A proline perched just ahead of a helix is the landmark of this site on a SirA-like protein from Eubacteriales. Beside it, two helices offer hydrophobic side chains bordered by charged ones.

The target sequence is: MSEIDVRGLSCPEPVLIVMDEMDKHPGVKLTVLSDAAHTRDNIVKLAKEYGREAAVAMRGRDIEITIF

The starting binder, a nanobody, is: EVQLVESGGGVVQPGGSLRLSCAASGFILNTYLMSWVRQAPGKGPEWVSWILRRVDMTFYADSVKGRFTISRDNSKNTLYLQMNSLRPEDTALYYCARDEFVHRLRRMFYSSQGTLVTVSS

The two are predicted to dock like this:
Amino acid sequence: MSEIDVRGLSCPEPVLIVMDEMDKHPGVKLTVLSDAAHTRDNIVKLAKEYGREAAVAMRGRDIEITIF
Amino acid sequence: EVQLVESGGGVVQPGGSLRLSCAASGFILNTYLMSWVRQAPGKGPEWVSWILRRVDMTFYADSVKGRFTISRDNSKNTLYLQMNSLRPEDTALYYCARDEFVHRLRRMFYSSQGTLVTVSS
Repeated sequence: MSEIDVRGLSCPEPVLIVMDEMDKHPGVKLTVLSDAAHTRDNIVKLAKEYGREAAVAMRGRDIEITIF
Repeated sequence: EVQLVESGGGVVQPGGSLRLSCAASGFILNTYLMSWVRQAPGKGPEWVSWILRRVDMTFYADSVKGRFTISRDNSKNTLYLQMNSLRPEDTALYYCARDEFVHRLRRMFYSSQGTLVTVSS
């Protein structure tokens, strides 16, 4: 299971990191840890653009995005 | 071989609009992350907009969000920046950049020329 921590990073770096990971490992389930709602929204949108489903859950105060 | 040539700058009054163009050669524009960068006199570079490779997902600095629109025309291998509601603080040299982000390393390619935008009454 791949997990990426993008907390503390400014737009657009979280999206670029996730995009790079999705390109390198197509179809592999990816979990992203974010500390900001706007970053969550951008990552969910990116997953949709790639034709992949995304689920959002809270991990404490942080936001966990899973891309299937 | 790799070239980026900007055009469309000029002098415009506050509230006006301009559209910048960036003609790319030596590579296929749609296969790279592309961005617009501006540098005002006496300031460092400021990234104002990005468009992701392959997909039409765009990002903007807060200072220009809602006023600027980045786009590309793959048939002309050209990047655009539509600038509306221009303000004096938008005065800067604007240039486009091929913005590569690989393994958390950022590599940039850009021309040294750019296109000058002056917003003044």

Residues are numbered sequentially along each chain, not by an antibody scheme. All structures and outcomes are computed rather than measured, each effect coming from a comparison of predicted interfaces. At the outset, the nanobody covers target Pro12, reaches along one helix past Leu16 and Met19, and meets the other between Asn42 and Glu49. Each step makes two substitutions in the current lead, the best binder so far. Substituted residues always belong to the binder, and the partners they touch to the target.

The first step changes arginine 53 to valine and valine 55 to methionine. Arg53 lies against target Met19 and forms a salt bridge with Asp23, while Val55 touches Glu49. The variant is predicted to bind worse and is set aside. It has no reliable pose, so lost arginine contacts and crowding at position 55 are only possible explanations.

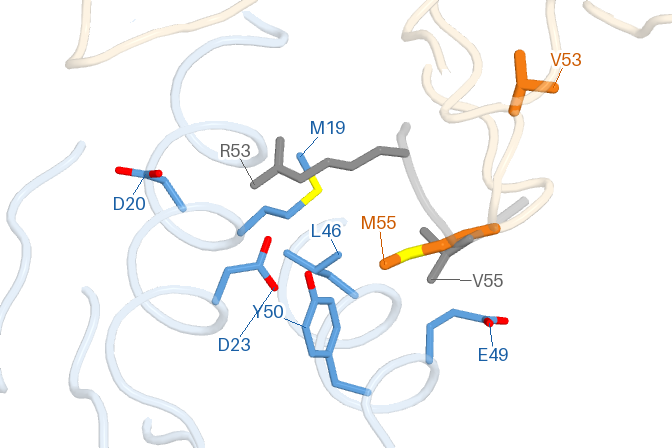
Arginine 53 to valine and valine 55 to methionine near target Met19, Asp23 and Glu49, with old side chains gray, new ones orange and target residues blue. Throughout, dashed lines are the polar contacts of just the one model drawn; the text counts only contacts that most of the models share.

Next come aspartate 56 to asparagine and arginine 106 to phenylalanine, replacing residues with no steady hold on the target. The modelled interface improves, and this becomes the current lead. Asn56 only grazes target Lys45, whereas Phe106 settles against Pro12, Glu13 and Leu16. The ring probably helps by covering nonpolar surface, although the two substitutions are not tested separately.

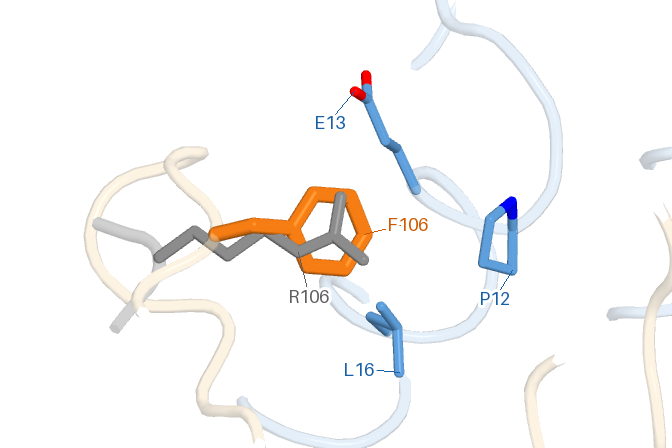
Arginine 106 to phenylalanine, beside target Pro12, Glu13 and Leu16.

The third step combines arginine 104 to tyrosine with phenylalanine 106 to arginine. Arg104 rests on target Ile17, and Phe106 on the patch around Pro12. This pair comes out behind in the prediction and is dropped. Tyr104 still reaches Ile17, but Arg106 finds no steady partner, and binder Arg54 loses its salt bridge to target Asp23. Removing the ring at 106 is a likely cause.

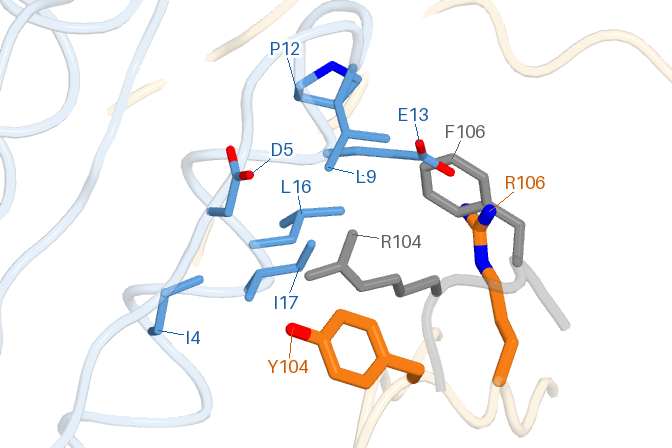
Arginine 104 to tyrosine and phenylalanine 106 to arginine, with target Pro12, Glu13, Leu16 and Ile17.

Leucine 33 to tyrosine and tryptophan 50 to leucine alter side chains that touch target Leu16 and Pro12, respectively. Predicted binding is about the same, and the current lead stays. Tyr33 keeps Leu16 and adds Met19, while Leu50 still meets Pro12. Either both positions tolerate a change of size, or a gain offsets a loss.

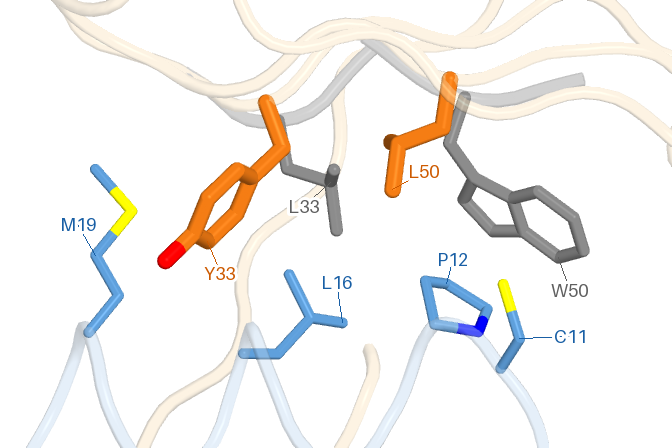
Leucine 33 to tyrosine and tryptophan 50 to leucine, facing target Pro12, Leu16 and Met19.

The fifth step takes phenylalanine 59 to tyrosine and phenylalanine 101 to aspartate. Phe59 sits among target Cys11, Pro12, Val15 and Asn42, and Phe101 covers Glu13, Leu16 and Ile17. The modelled interface deteriorates sharply, and neither substitution is kept. No dependable pose emerges, but a carboxylate would plausibly suit neither the hydrophobic helix face nor Glu13, and the hydroxyl at 59 may lack room.

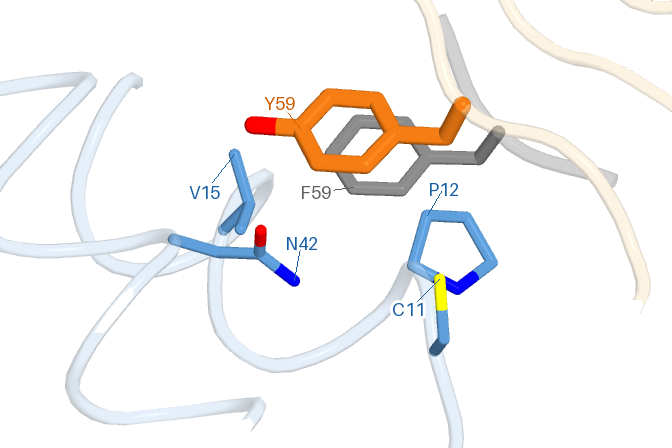
Phenylalanine 59 to tyrosine, among target Cys11, Pro12, Val15 and Asn42.

Valine 55 to histidine is then paired with asparagine 56 to tyrosine. In the current lead, Val55 touches target Met19 and Glu49, and Asn56 brushes Lys45. The variant is predicted to bind far worse and is discarded. It cannot be placed with confidence, perhaps because two adjacent rings are too bulky for this loop's approach to the helices.

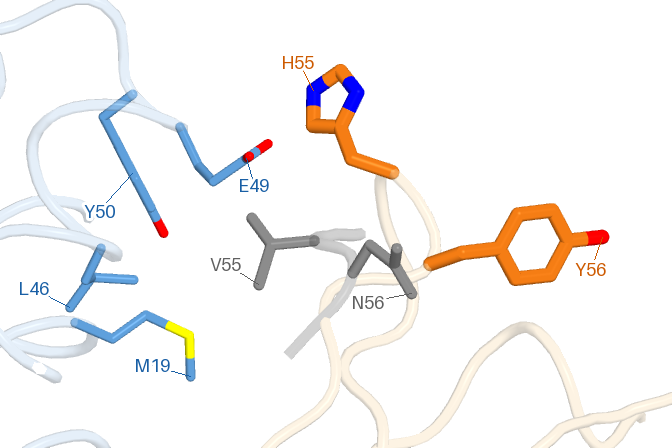
Valine 55 to histidine and asparagine 56 to tyrosine, near target Met19, Leu46, Glu49 and Tyr50.

The seventh step changes valine 55 to tyrosine, at the contact with target Met19 and Glu49, and phenylalanine 101 to asparagine, over Glu13, Leu16 and Ile17. It falls far behind the current lead in the prediction. The pose is again uncertain. Extra bulk at 55 could be responsible, as could a small polar amide facing nonpolar surface at 101.

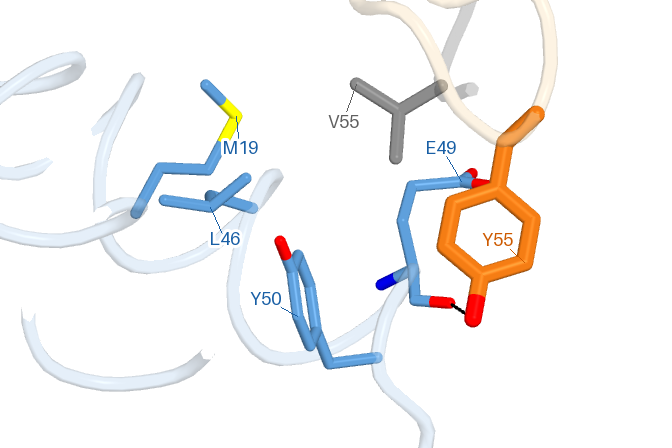
Valine 55 to tyrosine, with target Met19, Leu46, Glu49 and Tyr50.

Leucine 52 to glycine comes with phenylalanine 59 to tyrosine. Leu52 lies across target Leu16 and Met19, and Phe59 occupies its niche beside Pro12. Predicted binding is much worse, so the current lead stands. There is no trustworthy pose to inspect. Glycine removes a hydrophobic side chain and may loosen the loop, but Tyr59 is also suspect, having now accompanied two large losses.

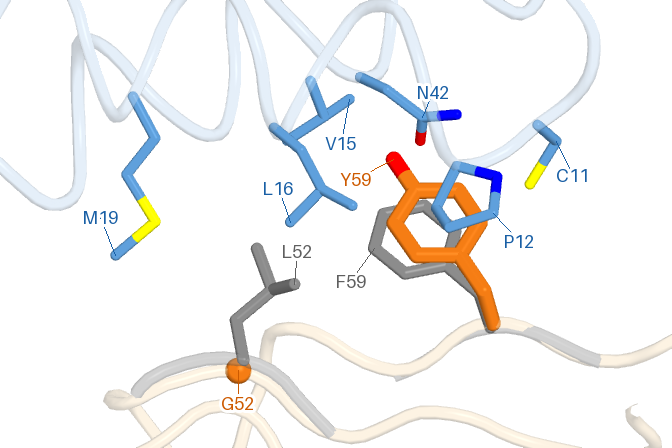
Leucine 52 to glycine and phenylalanine 59 to tyrosine, laid onto the earlier design's pose near target Pro12, Val15, Leu16 and Met19.

The ninth step makes arginine 53 to leucine and phenylalanine 101 to isoleucine. Arg53 engages target Met19 and Asp23, while Phe101 spans Glu13, Leu16 and Ile17. The modelled interface deteriorates, and the pair is dropped. Leu53 has no steady contact and Ile101 retains only Leu16, though binder Trp50 gains target Cys11. Hydrophobic character alone seems insufficient without suitable shape and reach.

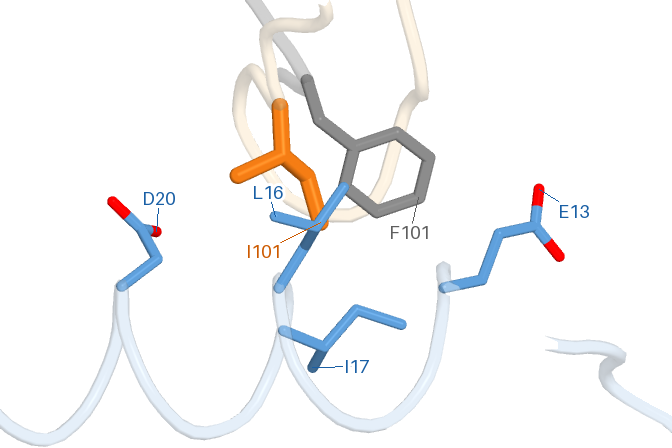
Phenylalanine 101 to isoleucine, opposite target Glu13, Leu16, Ile17 and Asp20.

Leucine 33 to methionine and phenylalanine 101 to methionine replace two residues that share target Leu16. The result is predicted to bind worse and is not retained. Met33 preserves its contact, but Met101 makes no lasting one, and binder Phe106 loses Leu16. A flexible chain at 101 appears a poor replacement for a broad, rigid ring.

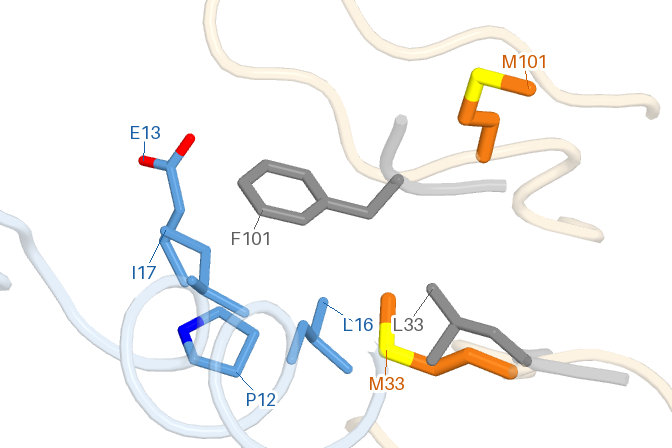
Leucine 33 to methionine and phenylalanine 101 to methionine, around target Pro12, Glu13, Leu16 and Ile17.

In the eleventh step, methionine 57 to glutamine joins phenylalanine 59 to threonine. Met57 runs along target Asn42, Lys45, Leu46 and Glu49, and Phe59 links Asn42 with the Pro12 region. The variant comes out far behind in the prediction and is rejected. Its placement is unresolved, but making both side chains more polar, and one much smaller, probably sacrifices their hydrophobic packing.

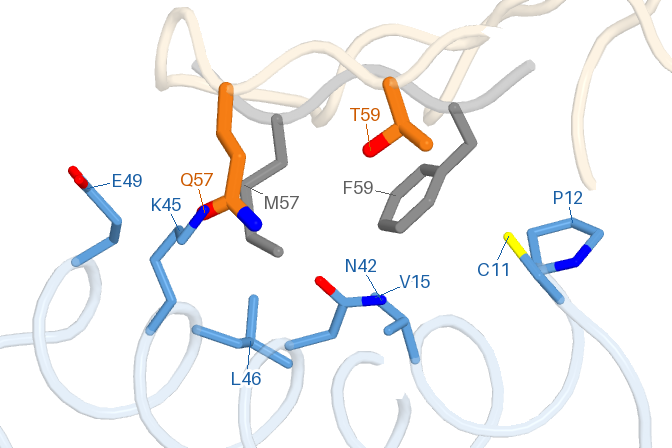
Methionine 57 to glutamine and phenylalanine 59 to threonine, with target Pro12, Val15, Asn42 and Leu46.

Threonine 31 to aspartate and methionine 108 to isoleucine involve residues without steady target contacts. This design is predicted to bind better and becomes the current lead. Neither new residue engages the target, while binder Arg54 loses its salt bridge to Asp23 and binder Arg104 its packing against Ile17. The contacts do not explain the gain.

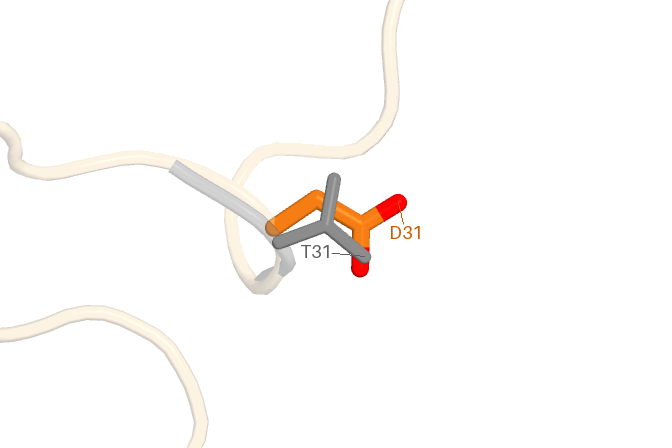
Threonine 31 to aspartate, with no target residue close enough to draw.

The thirteenth step changes leucine 105 to serine and phenylalanine 109 to leucine, neither of which has a consistent target partner. The pair comes out ahead in the prediction and is carried into the current lead. Ser105 and Leu109 also lack steady contacts. An indirect effect on the loop bearing binder Phe101 and Phe106 is conceivable, but the contacts offer no explanation.

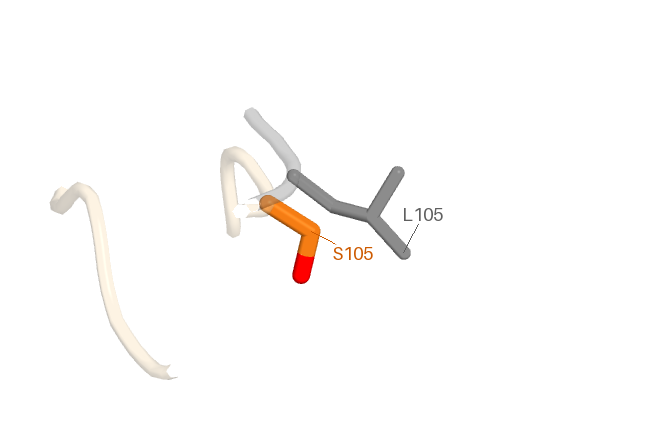
Leucine 105 to serine, with no target residue near enough to appear.

Arginine 53 to proline is tried with arginine 104 to tyrosine. Arg53 holds target Met19 and Asp23, while Arg104 now only skims Asp5, Leu9 and Ile17. The prediction is essentially level, leaving the current lead in place. Pro53 keeps Met19 without the salt bridge, Tyr104 rests on Leu9 and Ile17, and binder Val55 trades Met19 for target Tyr50. The salt bridge therefore looks dispensable, at least when other packing can compensate.

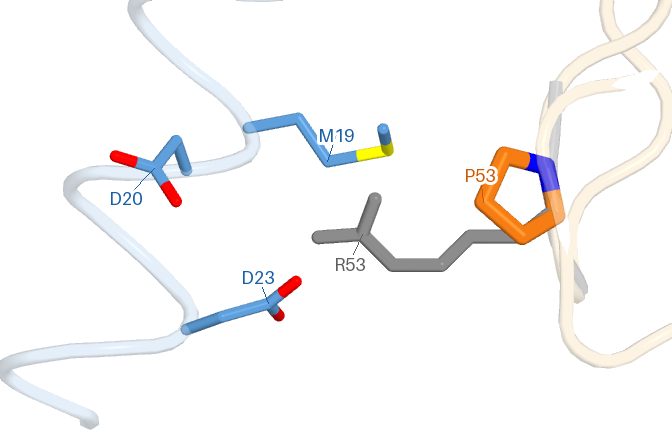
Arginine 53 to proline, beside target Met19, Asp20 and Asp23.

The fifteenth step takes leucine 33 to isoleucine, over target Leu16, and phenylalanine 59 to leucine, among Cys11, Pro12, Val15 and Asn42. The modelled interface deteriorates, and both are dropped. Ile33 adds Met19, but Leu59 holds only Pro12 and Val15. Among other shifts, binder Leu52 loses Leu16 and binder Phe106 loses Glu13. Leucine may fill the niche at 59 less well than a flat ring.

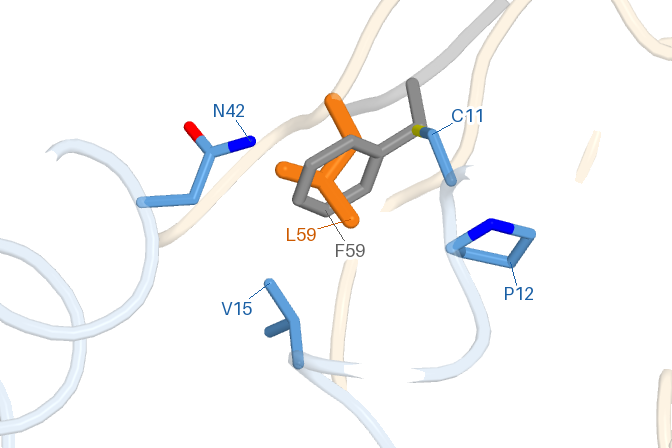
Phenylalanine 59 to leucine, with target Cys11, Pro12, Val15 and Asn42.

Arginine 53 to serine, at the contact with target Met19 and Asp23, is then combined with phenylalanine 59 to leucine, beside Pro12. This variant is predicted to bind far worse than the current lead. Ser53 has no steady partner, and binder Phe101 and Phe106 both lose Glu13. Here Leu59 keeps all the ring's partners, which casts suspicion on position 53, though the same partners need not mean an equally close fit.

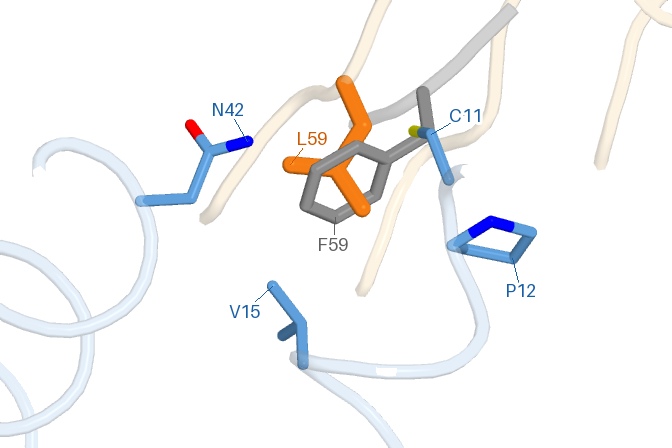
Phenylalanine 59 to leucine, set among target Cys11, Pro12, Val15 and Asn42.

The seventeenth step pairs arginine 53 to leucine with arginine 104 to asparagine. The first arginine engages target Met19 and Asp23, and the second lightly touches Asp5, Leu9 and Ile17. The design trails the current lead by a wide margin in the prediction. Leu53 again disengages, Asn104 merely grazes Glu13 and Ile17, and binder Leu33 loses Leu16. New contacts from binder Arg54 and Val55 around target Tyr50 apparently cannot make up for these losses.

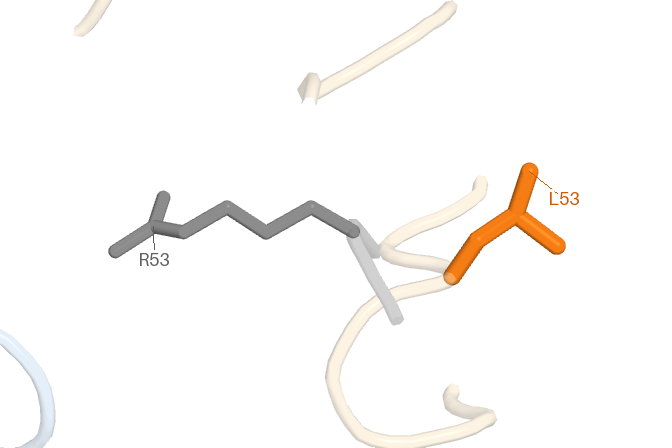
Arginine 53 to leucine, with the old binder laid onto the new pose and no target residue close enough to draw.

Phenylalanine 101 to tyrosine and arginine 104 to lysine alter the ring over target Glu13, Leu16 and Ile17 and the glancing contact with Asp5, Leu9 and Ile17. Predicted binding hardly changes, and the current lead is retained. Tyr101 keeps the same partners, while Lys104 just brushes Glu13. Set against the earlier replacements at 101, this suggests that the aromatic ring matters and that a hydroxyl is tolerated.

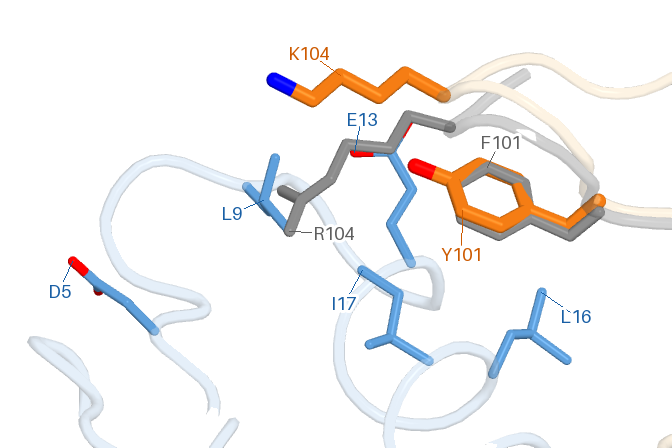
Phenylalanine 101 to tyrosine and arginine 104 to lysine, near target Leu9, Glu13, Leu16 and Ile17.

The nineteenth step changes leucine 52 to tyrosine and arginine 104 to phenylalanine. Leu52 bridges target Leu16 and Met19, while Arg104 skims Asp5, Leu9 and Ile17. The modelled interface deteriorates greatly. Tyr52 extends its reach to Pro12 and Val15, and Phe104 meets Leu9 and Glu13, but binder Trp50 loses Pro12 and binder Phe59 loses Val15 and Asn42. The tyrosine seems to gain its contacts by displacing its neighbours.

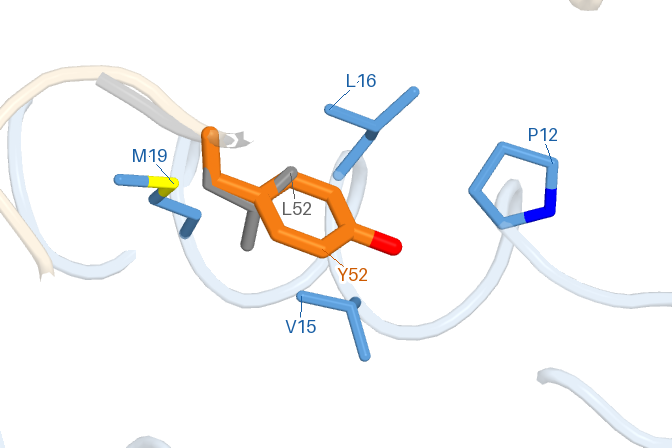
Leucine 52 to tyrosine, against target Pro12, Val15, Leu16 and Met19.

The best design overall is the one from the thirteenth step. It carries threonine 31 to aspartate, aspartate 56 to asparagine, leucine 105 to serine, arginine 106 to phenylalanine, methionine 108 to isoleucine and phenylalanine 109 to leucine. It is predicted to bind far better than the starting nanobody, with moderate confidence in the modelled interface.

Its sequence is: EVQLVESGGGVVQPGGSLRLSCAASGFILNDYLMSWVRQAPGKGPEWVSWILRRVNMTFYADSVKGRFTISRDNSKNTLYLQMNSLRPEDTALYYCARDEFVHRSFRILYSSQGTLVTVSS

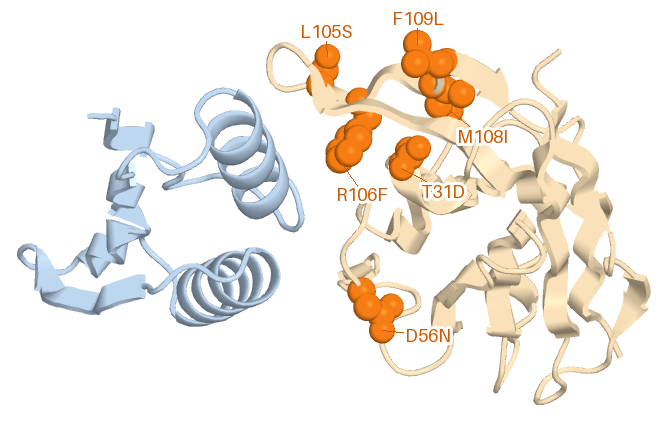
The whole final complex, with the target pale blue, the binder pale orange and side chains that differ from the start as orange spheres.

For this target, the predictions favor a binder that closely covers the hydrophobic strip through Pro12, Val15, Leu16, Ile17 and Met19. They favor phenylalanine at binder positions 59 and 106, both against target Pro12, and phenylalanine or tyrosine at 101. Binder Leu52, a compact Val55 and Met57 extend the packing across to the other helix. Position 53 fares best when it keeps contact with target Met19, as arginine and proline do. Positions 33, 50 and 104 appear more accommodating, and substitutions outside the contact surface can help for reasons that remain unclear.

The predictions disfavor nonaromatic residues at 101, tyrosine or smaller side chains at 59, glycine or tyrosine at 52, leucine, serine or valine at 53, and extra bulk at 55. Because substitutions come in pairs, each of these preferences is an inference. Together they favor adding contacts only where the existing packing can stay in place.